Scientist: Which surface of the target, S-adenosylmethionine decarboxylase proenzyme from Actinomycetes, does this 64-residue minibinder cover?

The target sequence: MICAAYDLLDCAAPNPEPGDLLNAMRAAVAKLGATILGELPVLFQPHGITCVLVLAESHLIVSTWPEHHLAHVDLFTCRADTDAEQALQPIVDIVRSKKIHGQRIRRAMPPRQTRMCAL

The starting binder: SRIEGLLRQQDAVFSFFMRRIEYYFGEDYNDPDYYYYSRDEYIKYIFKKVRKFFSKIAKKILNS

The two are predicted to dock like this:
């Protein structure tokens, strides 16, 4: 499995409302041209939210860390031809990140995994 | 298969949540006012939510 992983640094709005974050994630998925199979928002205490969108043969996860002015964006996919950076701009915009670190990695998986990651 | 792929996605999602839970209960987290859920409460809550969520998706796939 191949992942595109982005650290959205220096977020000026690191704790969006769950609905607003989900809307930004849906906009990103529309750019990817994928069908959403399910959405799982999870709120953490004391702060932060992790939202998971499961797509056909991929998933998108956004985790916010308001205490660190930080968001993580993870796109896990079996497709290699996906342009993740352009698609993720609505998420970058909703948290108002000032600095982005991104990388594409082949992730180690539990036994019996196939390592495929679209970036 | 689509179900095998979905099971790998479930494992990845669960691992992602576990990293956040372990951060709150790890040595690097330094919030002196922390008083929220226990580690076991978070794990049980997340495990139940993730399993239920992926089970629902799997049923949709099998019925399509």
């Amino acid at each position: 499995m191949i992942c595109a992983a982005y650290d959205l640094l220096d977020c000026a709005a690191p704790n969006p409302e769950p609905g607003d974050l989900l809307n930004a994630m849906r906009a990103a998925v529309a750019k990817l041209g994928a069908t959403i199979l399910g959405e799982l928002p999870v709120l953490f205490q004391p702060h932060g939210i992790t939202c998971v969108l499961v797509l056909a043969e991929s998933h998108l996860i956004v985790s916010t860390w308001p205490e660190h002015h930080l968001a993580h964006v993870d796109l896990f996919t079996c497709r290699a031809d996906t342009d993740a950076e352009q698609a993720l701009q609505p998420i970058v915009d909703i948290v108002r990140s000032k600095k982005i670190h991104g990388q594409r990695i082949r992730r180690a998986m539990p036994p019996r995994q196939t390592r495929m990651c679209a970036l | 298969s689509r179900i095998e792929g979905l099971l790998r996605q479930q494992d990845a999602v669960f691992s992602f949540f576990m990293r956040r839970i372990e951060y709150y209960f790890g040595e690097d987290y330094n919030d002196p006012d922390y008083y929220y859920y226990s580690r076991d409460e978070y794990i049980k809550y997340i495990f139940k939510k993730v399993r239920k969520f992926f089970s629902k998706i799997a049923k949709k796939i099998l019925n399509s």

Colleague: It covers a largely hydrophobic sheet and the adjoining target loop from Phe44 to Gly48, using two helices and their connecting loop. All structures and binding outcomes here are computed rather than measured.

Scientist: Does Q9L/Y36G undermine what the starting binder does well?

Colleague: No, it is predicted to keep pace, and the start remains the incumbent. In helix 1, Leu9 trades a hydrogen bond to the target's Ser58 backbone for packing against Val54 and His59. In the loop, Gly36 gives up contact with target Gln45 and Pro46. Gain and loss may cancel.

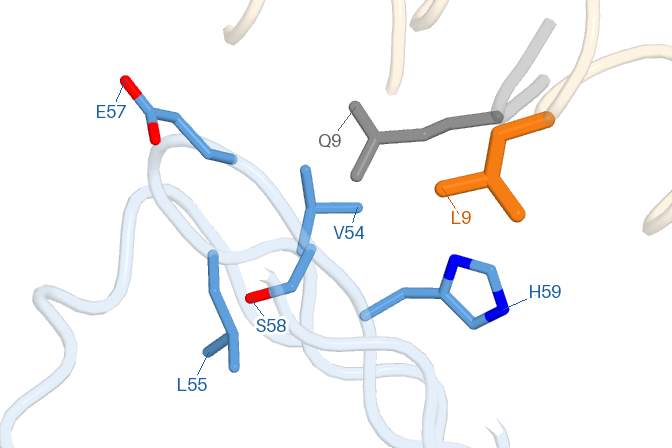
Q9L near target Val54, Ser58 and His59, with the old side chain gray, the new one orange and target residues blue. Each close-up shows one of several predicted models, with close polar atoms joined by dashes; the text goes by what most predictions agree on, which may be fewer bonds.

Scientist: What happens to affinity with R20Q/I46L?

Colleague: Predicted affinity falls sharply, and the candidate cannot be placed reliably. Arg20, in helix 1, normally lies against target Phe44, Gly48 and Trp65 and hydrogen-bonds to Thr50 and the Thr64 backbone. Glutamine may be too short for that role, though I46L in helix 2 could contribute.

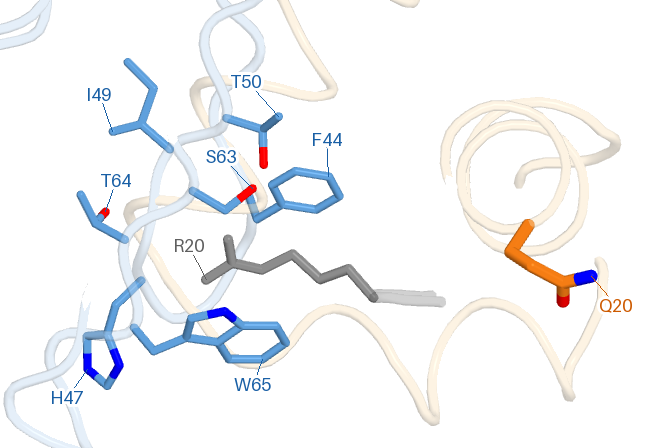
R20Q laid onto the earlier pose, near target Phe44, Thr64 and Trp65.

Scientist: Would L6H/K60F leave binding unaffected?

Colleague: No, modelled binding drops steeply, with no dependable arrangement. The binder's Leu6 has no lasting target contact and its Lys60 only grazes target Leu37, so the contacts don't explain this.

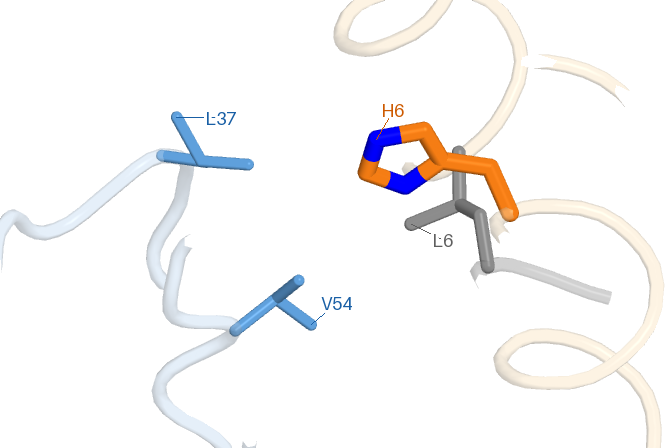
L6H with target Leu37 and Val54.

Scientist: What's the likely effect of Q9L/K49Q?

Colleague: A predicted gain in binding, making this the incumbent. Leu9 rests against target His59, while Gln49 in helix 2 gives up lysine's contact with target Val42. The binder's Ile21 and Tyr24 gain packing along the target loop. Leucine may suit the hydrophobic sheet, but its earlier pairing only broke even, so neither mutation gets sole credit.

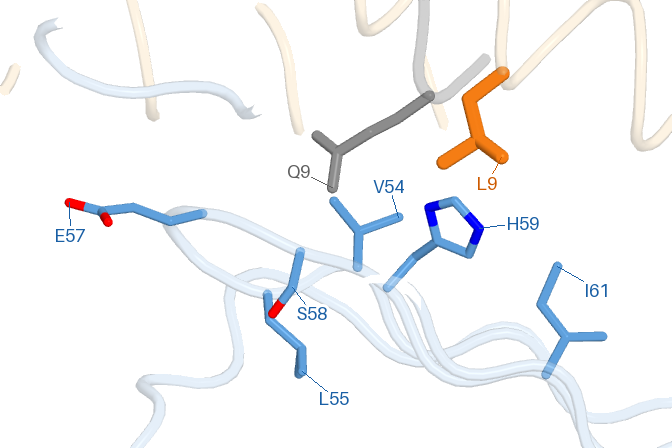
Q9L with target Val54, His59 and Ile61.

Scientist: Does R20K/F54V undermine the incumbent?

Colleague: Yes, predicted binding is far weaker, with no credible placement. Lysine keeps the charge but lacks arginine's flat, hydrogen-bonding guanidinium group. Valine shrinks the binder's Phe54, which covers target Val54. Either loss could matter.

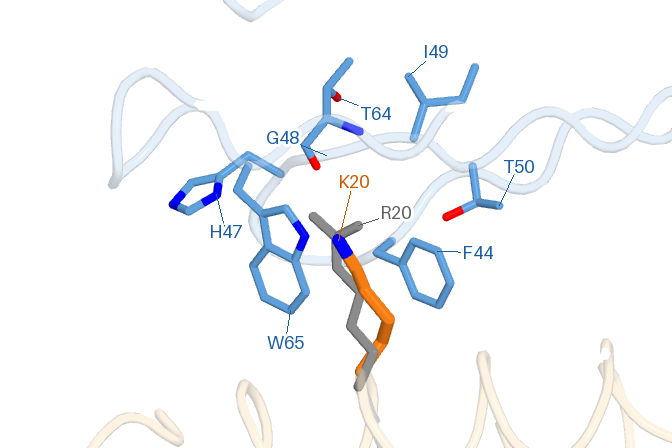
R20K laid onto the earlier pose, near target Phe44, Thr64 and Trp65.

Scientist: How does affinity respond to R2Q/R20L/Q49I?

Colleague: Computed affinity falls a long way. Leu20 still meets target Phe44 and Trp65, but its side chain cannot hydrogen-bond to the Thr64 backbone. Ile49 adds packing against target Leu40 and Val42, and Gln2 loses only marginal contacts. Hydrophobic contact seems a poor substitute for arginine's bond.

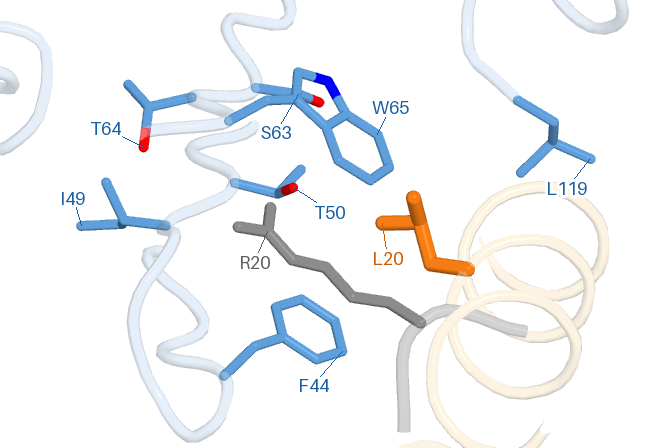
R20L with target Phe44, Thr64 and Trp65.

Scientist: Is binding unaffected by R20Q/I57V?

Colleague: No, it is predicted to drop greatly. Gln20 stays against target Phe44 and Trp65 but bonds to Thr50 instead of the Thr64 backbone. Val57, in helix 2, keeps target Leu37 and adds Val54, so suspicion falls on losing arginine.

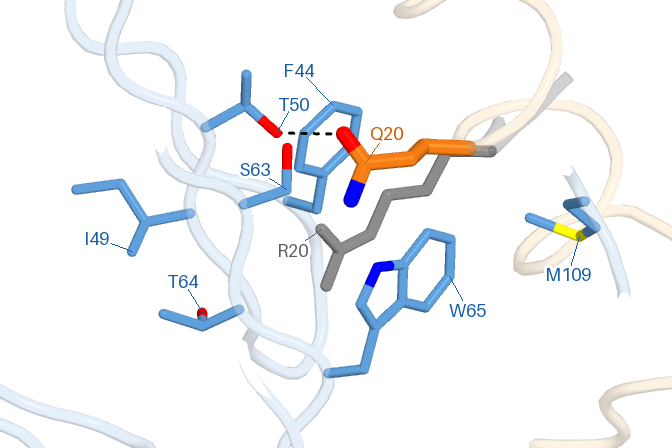
R20Q with target Phe44, Thr50, Thr64 and Trp65.

Scientist: What should we expect from Y23H/Y34L?

Colleague: A loss in predicted binding. His23, in helix 1, still touches target Trp65 but loses tyrosine's hydrogen bond to His68. In the loop, Leu34 surrenders most of the contact with target Gln45 and Pro46. Both replacements may lack the necessary reach.

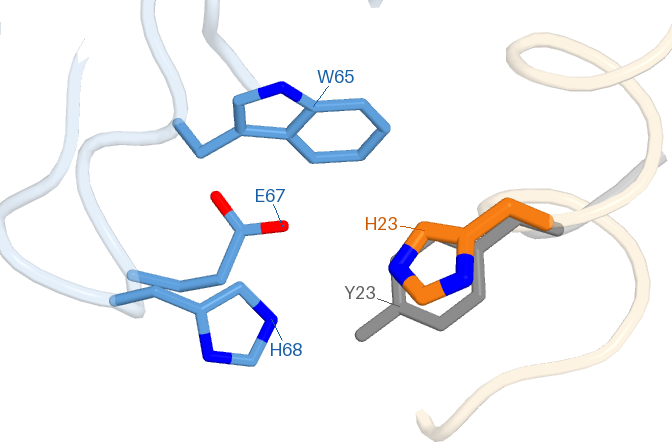
Y23H with target Trp65, Glu67 and His68.

Scientist: Does F16Y/I21F/Y42M undermine the existing interface?

Colleague: Yes, severely, in the prediction. Tyr16 in helix 1 gains a hydrogen bond to target Ser63, but Phe21 leaves target Phe44, and Met42 in helix 2 loses the bond to the target's Leu43 backbone. The binder's Tyr24 also loses packing along the target loop. Loosening that region may outweigh the new bond.

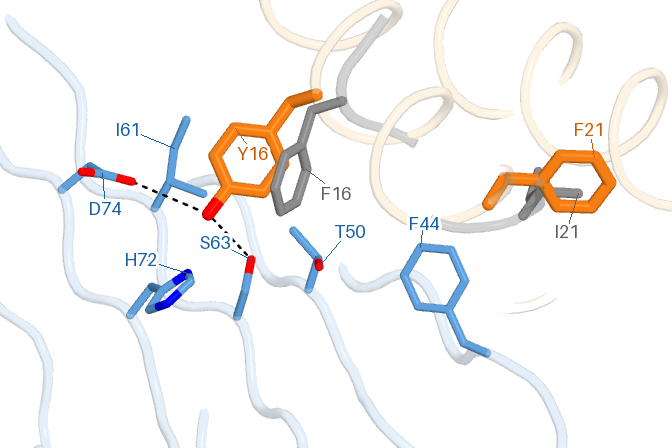
F16Y and I21F with target Phe44, Thr50, Ile61 and Ser63.

Scientist: What happens to affinity with F16M/F54K?

Colleague: Modelled affinity plunges, and the binder's position becomes uncertain. Its Phe16 normally covers target Thr50 and Ser63, and its Phe54 covers target Val54. Burying lysine's charge there could be costly, but the mutations aren't separated.

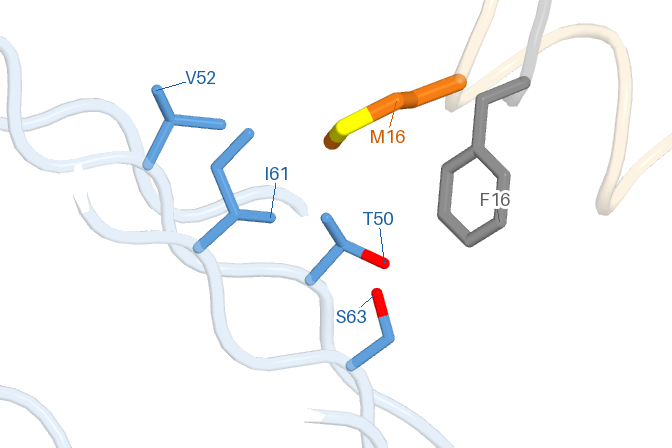
F16M with target Thr50, Ile61 and Ser63.

Scientist: Would Y34E/F53A leave binding as it is?

Colleague: No, predicted binding drops. Phe53, in helix 2, spans target Gly38, Glu39, Leu40 and Val54, whereas alanine just brushes Glu39. Glu34 keeps only a faint touch on target Pro46. Losing broad aromatic surfaces is a plausible cause.

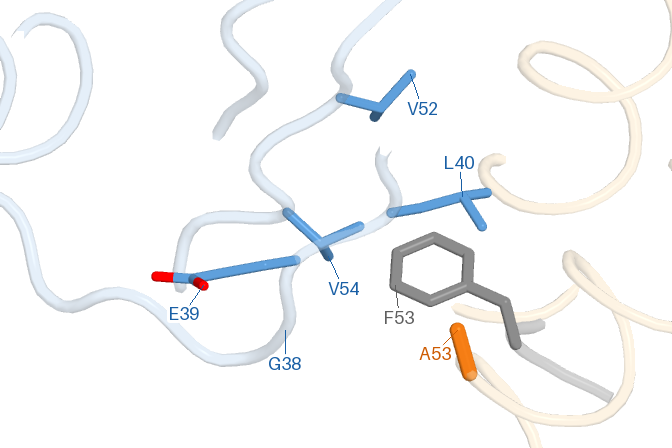
F53A with target Gly38, Glu39, Leu40 and Val54.

Scientist: What's the likely effect of A12R/F16M/Y37L?

Colleague: A gain in computed binding, so this becomes the incumbent. Met16 settles against target Ile61 instead of Thr50 and Ser63, perhaps because its flexible chain follows the sheet better. Arg12 skims target His59, and binder position 37 makes no steady contact before or after. Methionine is evidently tolerated, which points toward F54K in its earlier pairing.

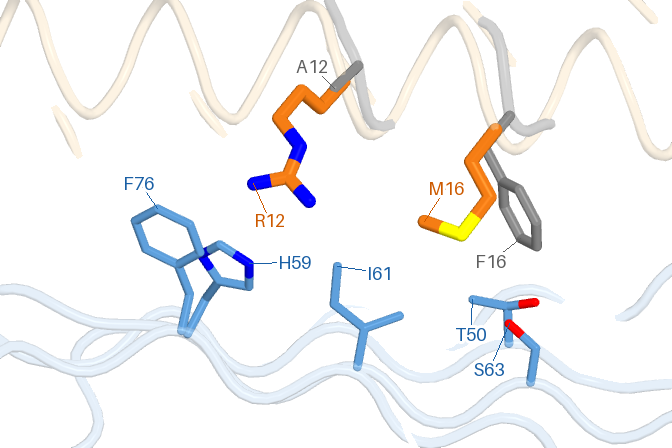
F16M and A12R with target Thr50, His59, Ile61 and Ser63.

Scientist: Does Y34F/V50H/I61F undermine this incumbent?

Colleague: No, it keeps pace in the prediction, but isn't adopted. Phe34 holds target Pro46 as tyrosine does, suggesting the hydroxyl is dispensable. In helix 2, His50 stays marginal and Phe61 gains packing against target Leu37, while the binder's Phe54 loses target Val54.

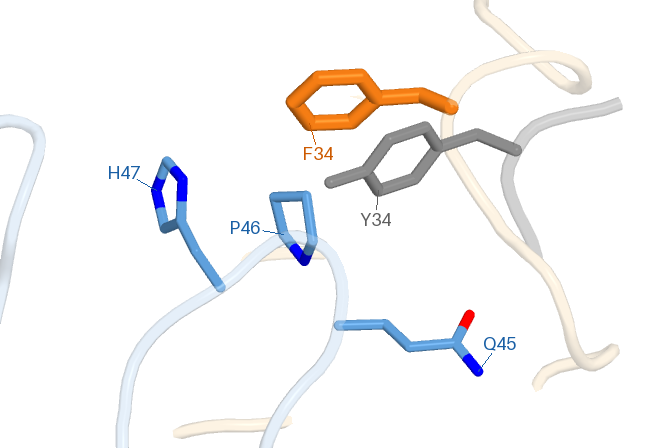
Y34F with target Gln45, Pro46 and His47.

Scientist: Where does affinity go with R20E/Y42D/K60E?

Colleague: Predicted affinity falls heavily. Glu20 bonds to target Thr50 and Ser63 instead of the Thr64 backbone, Asp42 detaches from the target loop, and Glu60 loses the bond to the target's Leu37 backbone. Carboxylates cannot donate hydrogen bonds to backbone carbonyls, which may explain the cost.

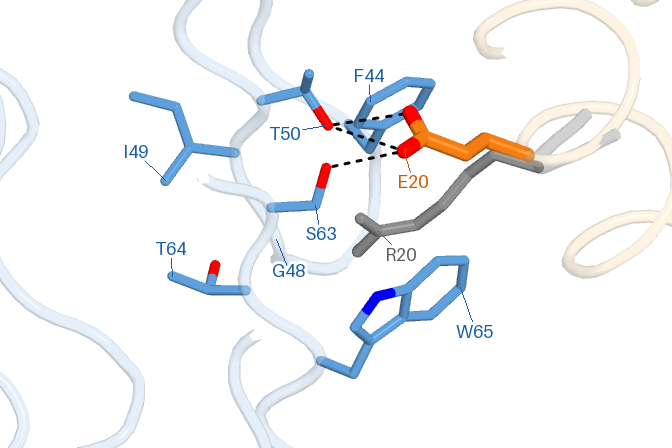
R20E with target Thr50, Ser63, Thr64 and Trp65.

Scientist: Is it true that S1N/I57V leaves binding unaffected?

Colleague: Yes, essentially, as modelled, and the incumbent stays. Asn1 has no lasting contact, while Val57 keeps target Leu37 and adds Val54. This tolerance suggests that R20Q drove the loss in R20Q/I57V.

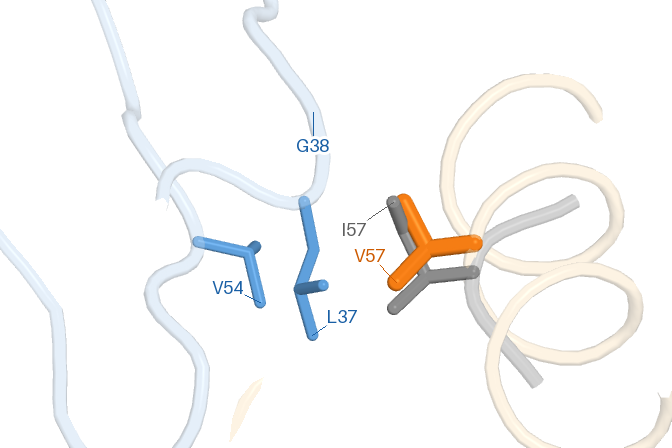
I57V with target Leu37, Gly38 and Val54.

Scientist: What is L9S/R20L likely to do?

Colleague: A large loss of binding is predicted, without a trustworthy placement. Serine offers little to replace Leu9's packing against target Val54 and His59, and Leu20 cannot supply the bond to the target's Thr64 backbone. Both may contribute.

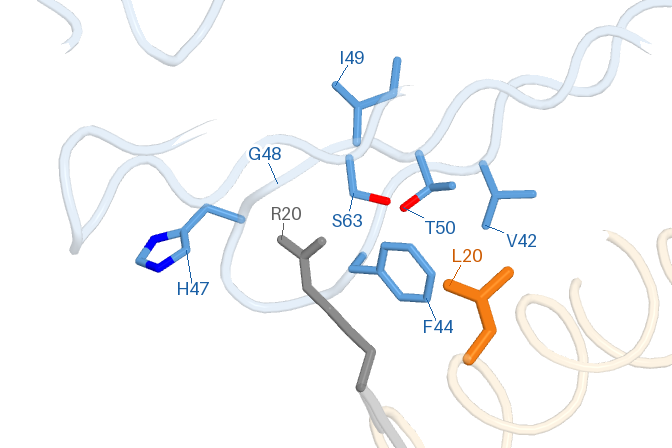
R20L laid onto the earlier pose, near target Phe44, Gly48 and Thr50.

Scientist: Does R12A/Q49A undermine the incumbent?

Colleague: No, computed binding keeps pace, and the incumbent is retained. Ala12 loses a glancing contact with target His59, and Ala49 grazes target Leu40 as glutamine does. Neither long side chain appears essential.

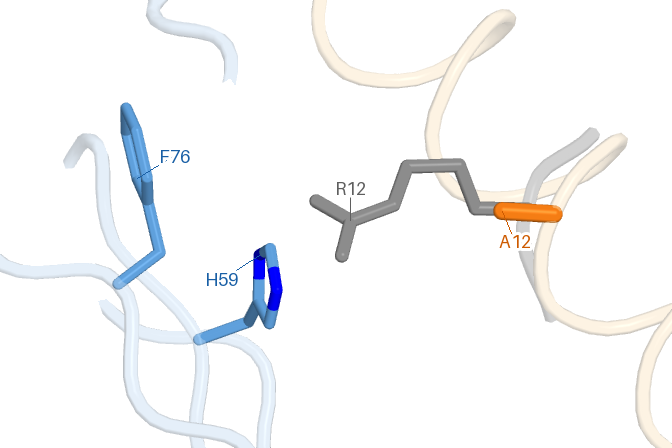
R12A with target His59 and Phe76.

Scientist: What happens to affinity with G5A/Y42E?

Colleague: Predicted affinity rises, and this candidate takes over. Tyr42 spreads across target Leu43, Phe44 and Gln45, whereas Glu42 concentrates on Gln45, bonding to its backbone and side chain. Glutamate may reach where the shorter aspartate couldn't, with polar atoms that methionine lacks. The binder's Ile21, Tyr29 and Tyr35 also gain contacts with that loop. Ala5 makes no steady contact but could stabilize helix 1, so the credit is unresolved.

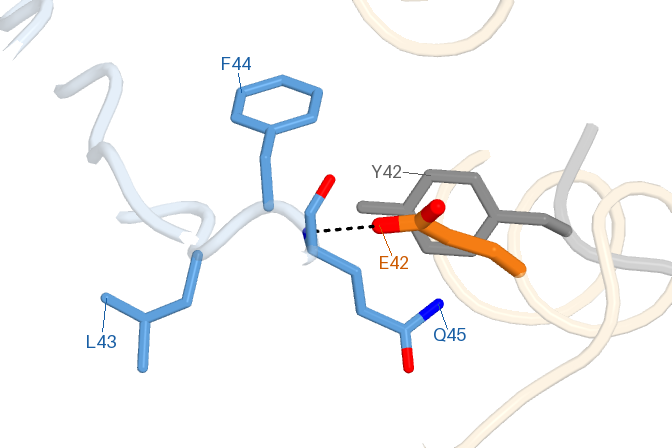
Y42E with target Leu43, Phe44 and Gln45.

Scientist: Would M16S/F53I leave binding unaffected?

Colleague: No, expected binding drops drastically, with no reliable arrangement. Ser16 is probably too small and polar to cover target Ile61, and Ile53 lacks the ring that lies across target Gly38 to Leu40.

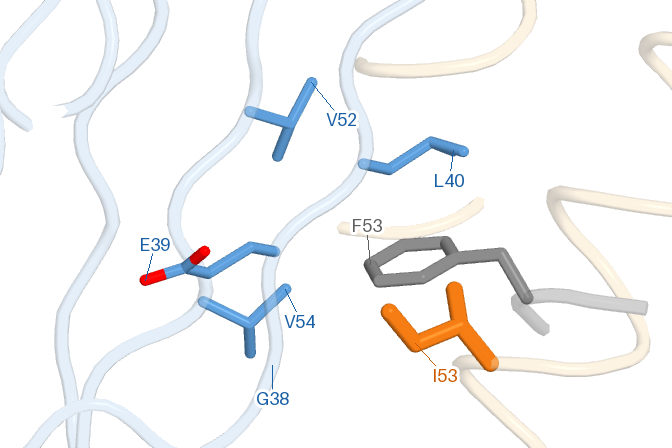
F53I with target Gly38, Glu39, Leu40 and Val54.

Scientist: Which candidate is best overall?

Colleague: The one carrying G5A/Q9L/A12R/F16M/Y37L/Y42E/K49Q. It is predicted to bind far better than the start, with a confidently modelled interface.

Its sequence: SRIEALLRLQDRVFSMFMRRIEYYFGEDYNDPDYYYLSRDEEIKYIFKQVRKFFSKIAKKILNS

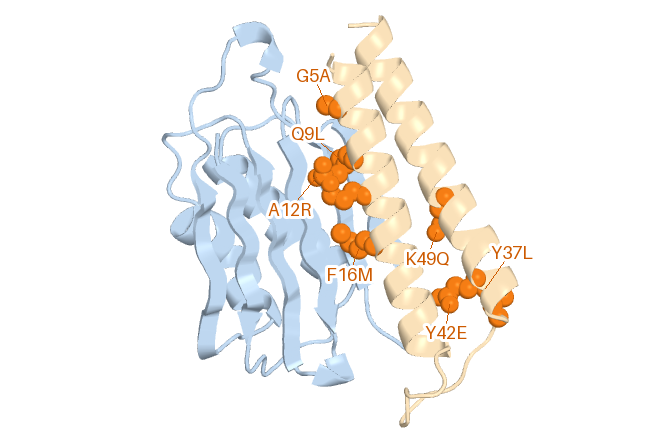
The final complex, with the target pale blue, the binder pale orange and side chains that differ from the start as orange spheres.

Scientist: So what does this target want from a binder?

Colleague: The predictions favor arginine at binder position 20, lying against target Phe44 and Trp65 and bonding to the Thr64 backbone. Every candidate replacing it fares far worse, though each carries other mutations too.

Over the sheet, they favor hydrophobic binder residues: Leu9, Val13, Met16 and Phe17, the rings of Phe53 and Phe54, and isoleucine or valine at 57. Around the target's loop and its helix at Glu67 and His68, they favor rings and hydrogen bonds, from the binder's Tyr23, Tyr24 and loop aromatics, with Ile21 against target Phe44 and Glu42 reaching target Gln45. Binder positions 12 and 49 look permissive.

They argue against shrinking the interface rings, putting charged or small polar groups on the hydrophobic patches, and trading bonds to the target's backbone for extra contacts elsewhere.